The binder covered a surface of a Halorubraceae tRNA(adenine(34)) deaminase where β-strands offered exposed backbone and nonpolar side chains, flanked by helices rich in charged residues. All of the structures and binding outcomes described here came from computation, and none was measured experimentally.

Target sequence: MALPPGDLPARFTDLIHEEHVREAIDLARSAAERGDDPYGSVLVRADADEVVMTERNAVVTEDDVRRHPELTLAHRAAREFSPAQRADLIMYTSTEPCPMCAGGIAHVGLGAVVHATSAERGAELYGADSCLPSTEVYDRLGSDVIAAGPVLPEEGDAVHQESGGAVDRTE

Starting minibinder, 82 residues: GEFYSYKELLTLLQKSPNAIEVIKKFLEGENDEEFFEKLEKYKDDPYDLANYVQDKMYDISENPEESAKLMKKLAKVIKEAN

In silico complex, binder last:
Amino acid sequence: MALPPGDLPARFTDLIHEEHVREAIDLARSAAERGDDPYGSVLVRADADEVVMTERNAVVTEDDVRRHPELTLAHRAAREFSPAQRADLIMYTSTEPCPMCAGGIAHVGLGAVVHATSAERGAELYGADSCLPSTEVYDRLGSDVIAAGPVLPEEGDAVHQESGGAVDRTE
Amino acid sequence: GEFYSYKELLTLLQKSPNAIEVIKKFLEGENDEEFFEKLEKYKDDPYDLANYVQDKMYDISENPEESAKLMKKLAKVIKEAN
Repeated sequence: MALPPGDLPARFTDLIHEEHVREAIDLARSAAERGDDPYGSVLVRADADEVVMTERNAVVTEDDVRRHPELTLAHRAAREFSPAQRADLIMYTSTEPCPMCAGGIAHVGLGAVVHATSAERGAELYGADSCLPSTEVYDRLGSDVIAAGPVLPEEGDAVHQESGGAVDRTE
Repeated sequence: GEFYSYKELLTLLQKSPNAIEVIKKFLEGENDEEFFEKLEKYKDDPYDLANYVQDKMYDISENPEESAKLMKKLAKVIKEAN
């Protein structure tokens, strides 16, 4: 179960969570505007509360089902940062990571992940009967990744509703 | 470890009309025609441009610390050129 942001460990508790989440949501909107799926993420170093990387969904523009922003950030972080540095990174993402991306996040050993739209809410928006929350993936893998959210869930949900994908899928 | 300010780089790319020329001069010794051609492709999208430059700096450096040093140098040169 994802934590409230106020329950995050001390090294993450006082970060500007809403600003970073809104940045991820803005990236999601820009992905949708270019014809990709409406997902965006940023990666923040906790010790400075500074964004170090951003990604947008690129599944359509790169013709690659793997190009989710969360997984792409995890792989880029594995290239750019040592294991100790990655444990101090926190991801802010417009929508709770899918099982593919949660597996990548756990494998890379990021410190925490904060989402706007939860997996449960995403399932509702797209008319799915059930979902596999990212926390189940982390728990089953025995990962130390800390999940928190929702943060700004209404703003996160709006991107899915604005893109038309959520409504279209339920029709 | 060694970090650079990604948001500062992103801001510089958004606000610096000569950023592409500066990047090309900074990396001219790399002799990578595909990289230079794609820089022009990304000129109107600072997120893609920043990501592409980050990937290139990692490709030419041997470790994260050296990549961060190169990124700091590039950001400084872009800032000074404007």

In the starting complex, binder helix 4 ran along target strand residues V52 to R56 and reached target R34, R76 and R79. The binder's N-terminal loop and helices 1 and 5 made the other contacts. Each mutant was built from and compared with the template, the best design up to that point. Substitutions always refer to the binder.

The first mutant combined Y47F, Q54M and Y58R in helix 4. Binder Y47 had rested against target L27 and R56, Q54 had hydrogen-bonded to target R76 and the V52 backbone, and Y58 had lain against target R79, bonding to its backbone. The predicted effect was strongly negative. The binder could not be placed reliably, so no contacts were available to show which substitution was responsible.

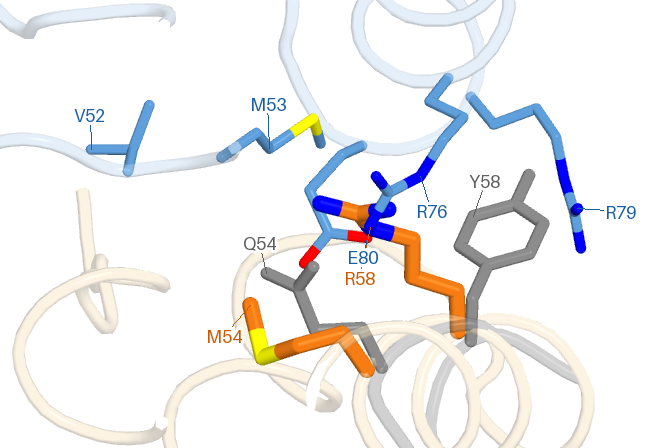
Y58R and Q54M overlaid on the template's pose near target V52, R76 and R79, with old side chains gray, new ones orange and target residues blue. Here and below, any dashes link polar atoms that lie close in one sampled model; a bond that most other predictions lack is treated as absent in the text.

F3Y, D48L and Q54K came next. In the N-terminal loop F3 had touched target R45, while D48 had formed salt bridges with target R34 and R56, and Q54 had bonded to target V52 and R76. This mutant was predicted to bind much more weakly, and its position was uncertain. Removing an acid and adding a lysine near target arginines may have spoiled the charge match.

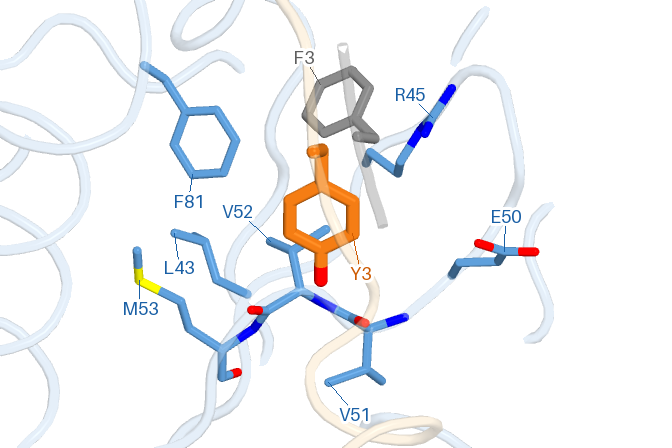
F3Y overlaid on the template's pose, near target R45, E50, V52 and F81.

Y47F and Y58R were then combined with A75I in helix 5. The tyrosines had contacted target L27, R56 and R79, whereas A75 had no lasting partner. The mutant was far superior by the score and became the template. F47 kept the contacts with target L27 and R56, and R58 kept those with target R79 while reaching E80, whose charge plausibly suited an arginine. Binder K41 and Y42 also gained polar contacts with target E62. I75 made no steady contact, and the gain could not be assigned to one substitution.

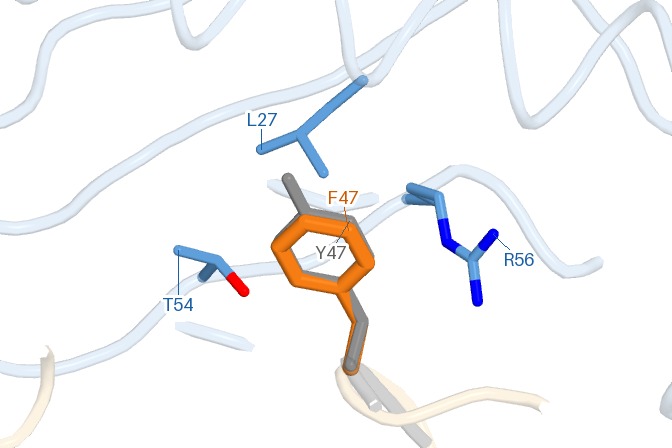
Y47F beside target L27, T54 and R56.

D48K and D55S replaced two helix 4 acids, the first paired with target R34 and R56 and the second with target R76, close to E80. The pair was predicted to be strongly deleterious. No dependable complex emerged, probably because the arginines lost their counter-charges and K48 would have faced like charges.

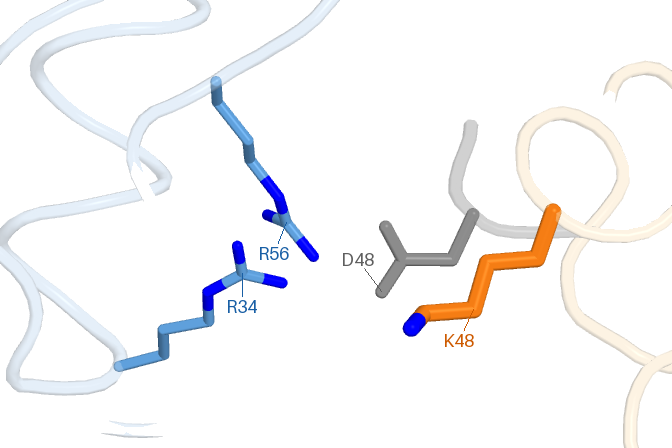
D48K with target R34 and R56.

F3V and D59N altered the ring that lay against target R45 and the helix 4 acid that paired with target R79. The result was a poorer predicted binder. V3 only grazed target R45, N59 held target R79 by a hydrogen bond, and binder D55 lost its salt bridge to target R76. Weaker charge pairing was a likely contributor.

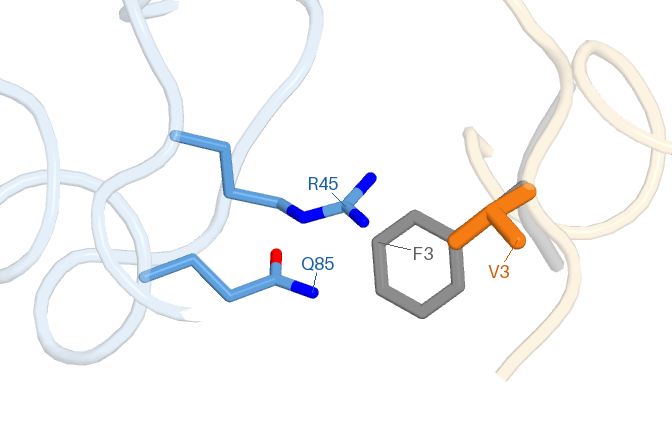
F3V near target R45 and Q85.

Another mutant carried D48S and D59L, at aspartates that had bridged to target R34 and R56 and to target R79, respectively. It was far inferior by the score and had no well-defined binding mode. Neither serine nor leucine can offset an arginine's charge, which again suggested that this basic surface favored acids.

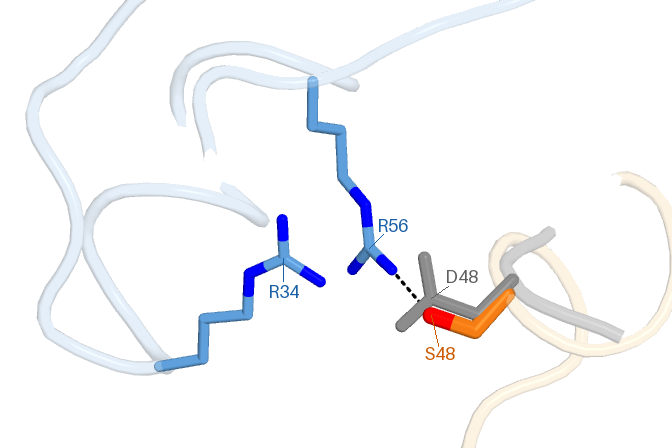
D48S with target R34 and R56.

Y6K, D45E and R58Y were introduced together. Y6 in helix 1 had covered target V51 to T54 and hydrogen-bonded to T54, loop residue D45 had paired with target R56, and R58 had contacted target R79 and E80. Predicted binding was much weaker, with no reliable placement. Lysine may have been a poor substitute for a ring lying across the strand, although the other changes could also have mattered.

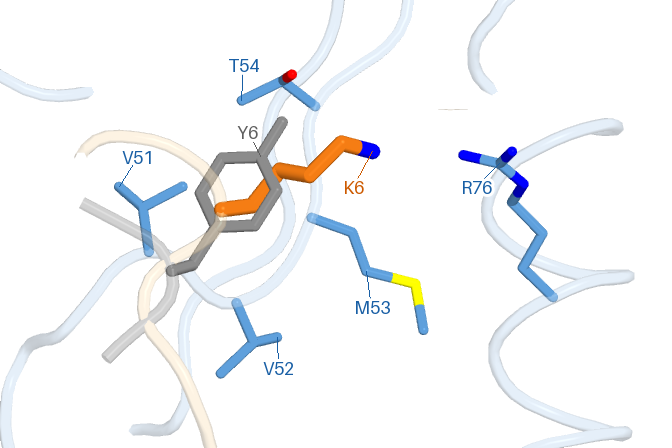
Y6K beside target V51 to T54 and R76.

F3M, N51A and D59Y followed. F3 had touched target R45 and D59 had paired with target R79, while N51 in helix 4 had hydrogen-bonded to target E55, R76 and the T54 backbone. The predicted effect was large and negative. The complex was left unresolved, possibly because alanine could not supply those hydrogen bonds and tyrosine could not preserve the salt bridge.

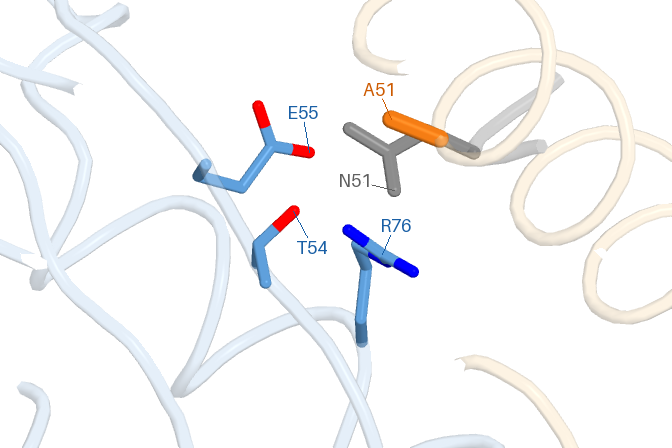
N51A among target T54, E55 and R76.

K38R in helix 3 was paired with Q54M. K38 had only brushed target E62, and Q54 had bonded to target R76 and the V52 backbone. This mutant was predicted to bind more tightly, and both substitutions were carried forward. R38 formed a salt bridge with target E62, and M54 settled against target M53. Binder K41 gained a bond to the target T61 backbone, while N51 lost its bond to target R76. The new ionic and nonpolar contacts may have outweighed the lost hydrogen bonds. Q54M had also been in the first mutant, so its reception apparently depended on the accompanying changes.

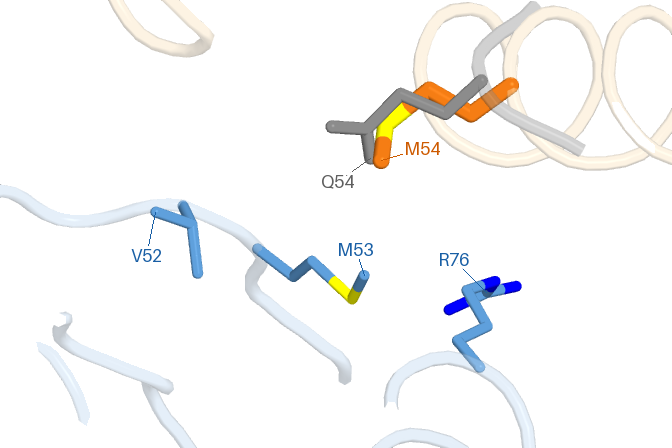
Q54M beside target V52, M53 and R76.

K7S and Y42E changed a helix 1 lysine without a stable partner and a helix 3 tyrosine that had hydrogen-bonded to target E62. The mutant was inferior by the score. The binder shifted, S7 bonded to target E23, and E42 found no steady partner. Binder Y4 gained contacts with target E50 and V51, while Y6 reached target E23 but lost V52, M53 and its bond to T54. A glutamate facing the acidic target E62 was one plausible cost.

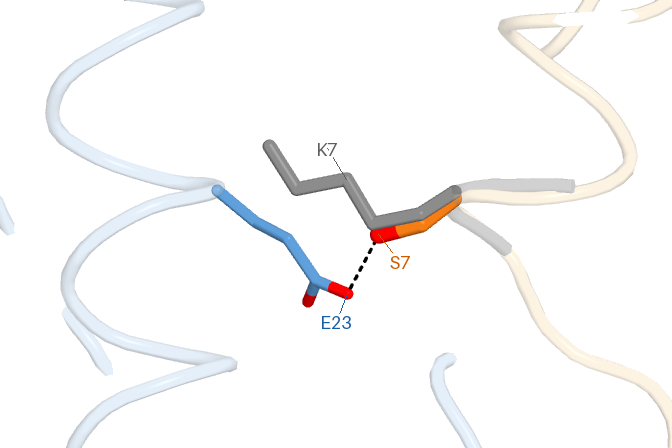
K7S near target E23, with the template overlaid on the new pose.

Y6I, D48E and N51Y altered the ring covering target V51 to T54, the acid bridging target R34 and R56, and the amide contacting target T54, E55 and R76. Together they were predicted to be highly deleterious, and no trustworthy arrangement was found. Because E48 retained its charge, altered side-chain shape or lost hydrogen bonds seemed the likelier cause.

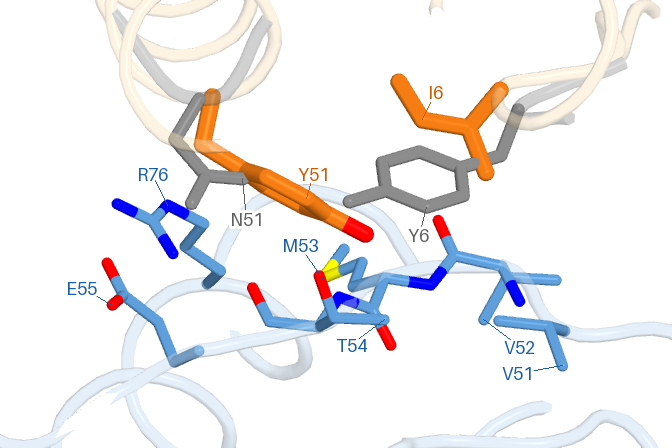
N51Y and Y6I overlaid on the template's pose, along target V51 to E55 and R76.

Y6F and D45K were made where Y6 had lain across the strand, bonding to target T54, and D45 had paired with target R56. This was a much poorer predicted binder, and its orientation remained undetermined. Repulsion between K45 and target R56 was a reasonable explanation, but it could not be separated from loss of the tyrosine hydroxyl.

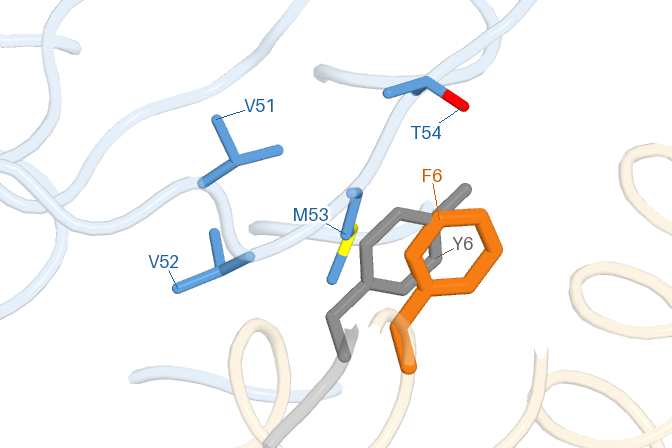
Y6F overlaid on the template's pose, along target V51 to T54.

F3A was combined with P64F in helix 5. In this template F3 had made only marginal contact with target F81, and P64 had rested on target E80. The predicted effect was positive, and the mutant became the template. In a shifted pose, F64 nestled against target R45, V52 and F81, and A3 met target E50. The binder's E2 backbone bonded to target R45, Y4 engaged target E50 and V51, and Y6 gave up target V52, M53 and its bond to T54. The smaller residue at position 3 may have made room for the new ring, although neither change was tested alone.

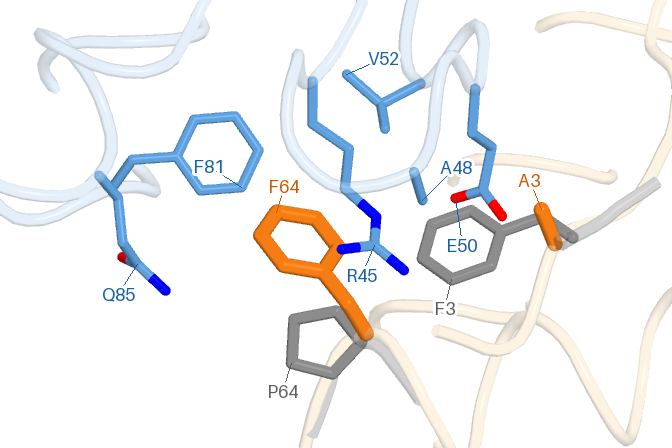
P64F and F3A near target R45, E50, V52 and F81, with the preceding template overlaid on the new pose.

Y4R, M54P and F64H were applied next. Loop residue Y4 had touched target E50 and bonded to the V51 backbone, M54 had skimmed target V51, V52 and T54, and F64 had sat against target R45, V52 and F81. The mutant was predicted to bind far more weakly and could not be positioned with confidence. Proline probably disturbed helix 4, and histidine would have offered less nonpolar surface.

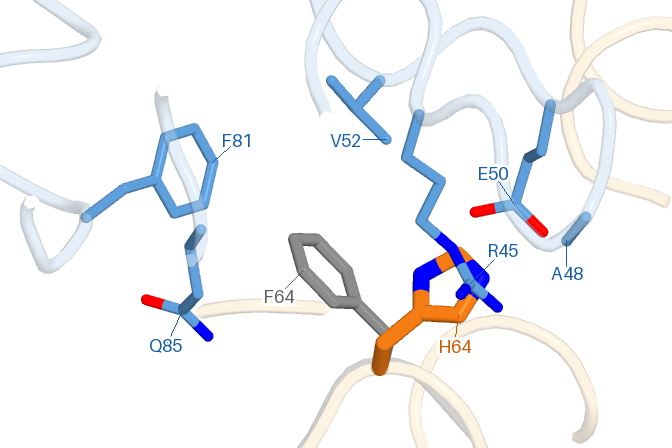
F64H overlaid on the template's pose, near target R45, V52 and F81.

Y6I, F47Q and M54L replaced a ring contacting target E23, V51 and T54, a ring contacting target L27, S30 and R56, and the methionine that lightly touched the strand. By the score, this combination was far inferior. It yielded no credible complex, perhaps because two broad aromatic contacts were removed at once.

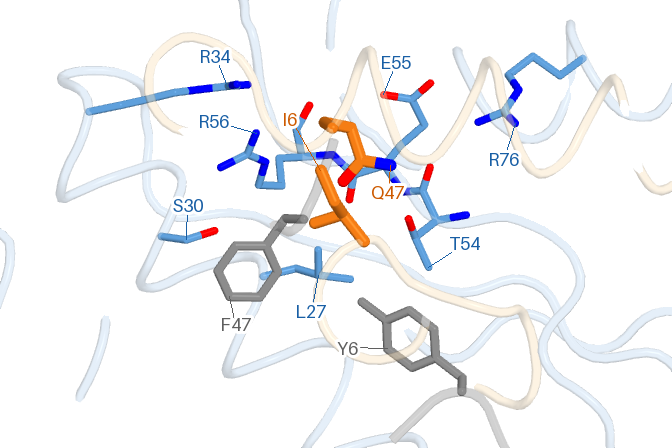
F47Q and Y6I overlaid on the template's pose, near target L27, S30, T54 and R56.

D45E and R58K both preserved charge. D45 had paired with target R56, while R58 now lay against target V52 and M53 near R76, bonding to the V52 backbone and forming a salt bridge with E80. The predicted effect was strongly negative. E45 kept its salt bridge, and K58 kept the backbone bond and touched target F81 but no longer paired with E80. Binder M54 gained contact with target V52, whereas F47 lost target R56 and N51 lost contacts with target T54. Side-chain length and shape therefore appeared to matter beyond charge.

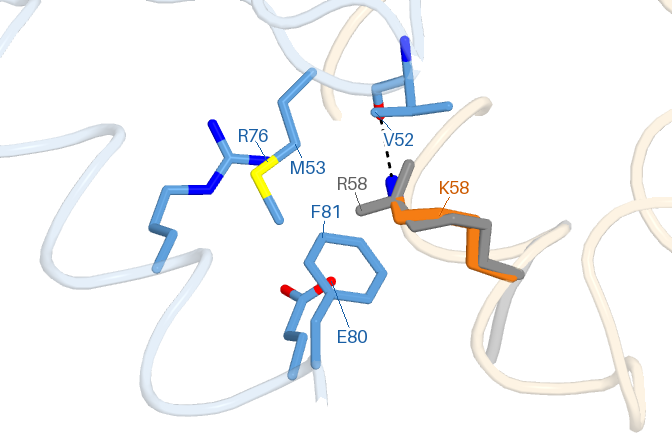
R58K among target V52, M53, R76, E80 and F81.

E2F and R58Y changed a loop residue whose backbone had bonded to target R45 and the arginine that engaged target V52, M53 and E80. A far poorer predicted binder resulted, with no settled geometry. Tyrosine could not have kept the salt bridge to target E80, which may explain part of the loss.

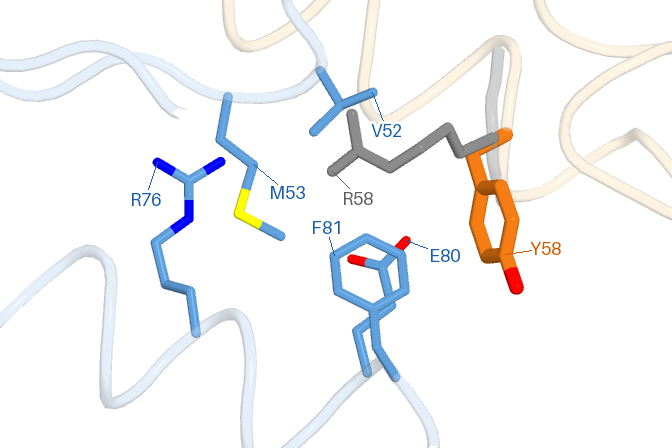
R58Y overlaid on the template's pose, near target V52, M53 and E80.

Y4L, R58H and F64M altered the binder's partners for target E50 and V51, for target V52, M53 and E80, and for target R45, V52 and F81, respectively. They were predicted to be severely deleterious. L4 scarcely reached target E19, H58 touched only target F81, and M64 retained target R45 and F81 but not V52. Binder K7 gained a salt bridge to target E19, while E2 and A3 lost their contacts. A looser hold on the strand was the likely cause.

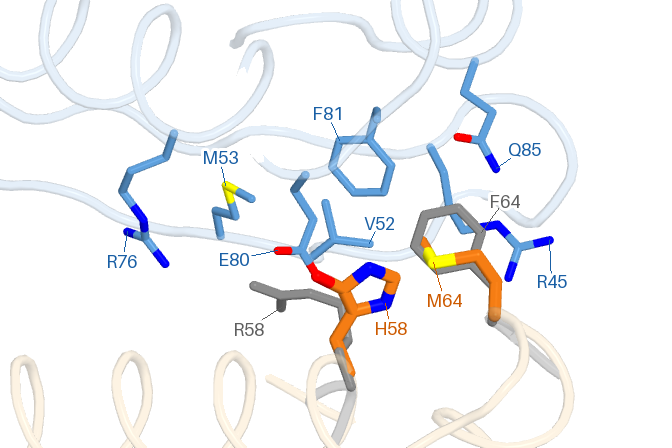
R58H and F64M near target R45, V52, M53, E80 and F81.

The best design overall was the template established by F3A and P64F, which also carried K38R, Y47F, Q54M, Y58R and A75I. It was a far better predicted binder than the starting design, and its interface was modelled with confidence.

Final sequence: GEAYSYKELLTLLQKSPNAIEVIKKFLEGENDEEFFERLEKYKDDPFDLANYVMDKMRDISENFEESAKLMKKLIKVIKEAN

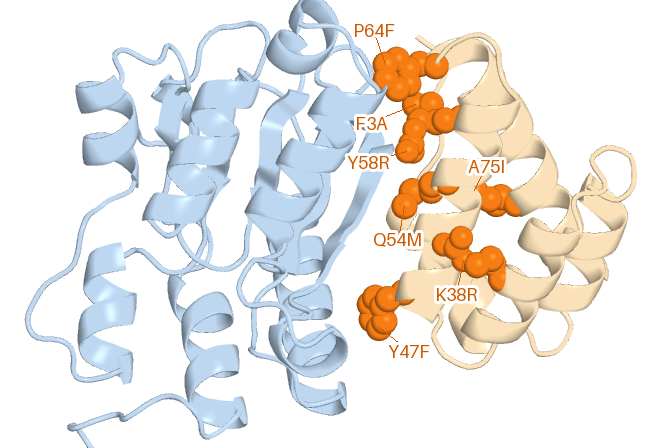
The whole final complex, with the target pale blue, the binder pale orange and the side chains that differ from the start as orange spheres.

Overall, the predictions favored a binder that met the target's arginines with acids and its exposed strand backbone with hydrogen bonds. Binder D45 and D48 served target R56, D48 also served R34, and D55 paired with target R76. A small amide at binder position 51 suited target T54, and arginine at 58 linked target V52 and E80. Aromatic side chains were favored at binder positions 4 and 6 along the strand, at 47 against target L27, and at 64 against target R45, V52 and F81, the last together with a small residue at 3. Binder R38, M54 and I75 were retained without firm contacts in the final complex.

The predictions disfavored mutants that removed or reversed the acids facing target arginines, replaced Y6 or N51, or put proline in helix 4. Even charge-preserving exchanges at binder positions 45 and 58 were jointly unfavorable. Because every mutant carried several substitutions, these preferences for individual positions remained inferences.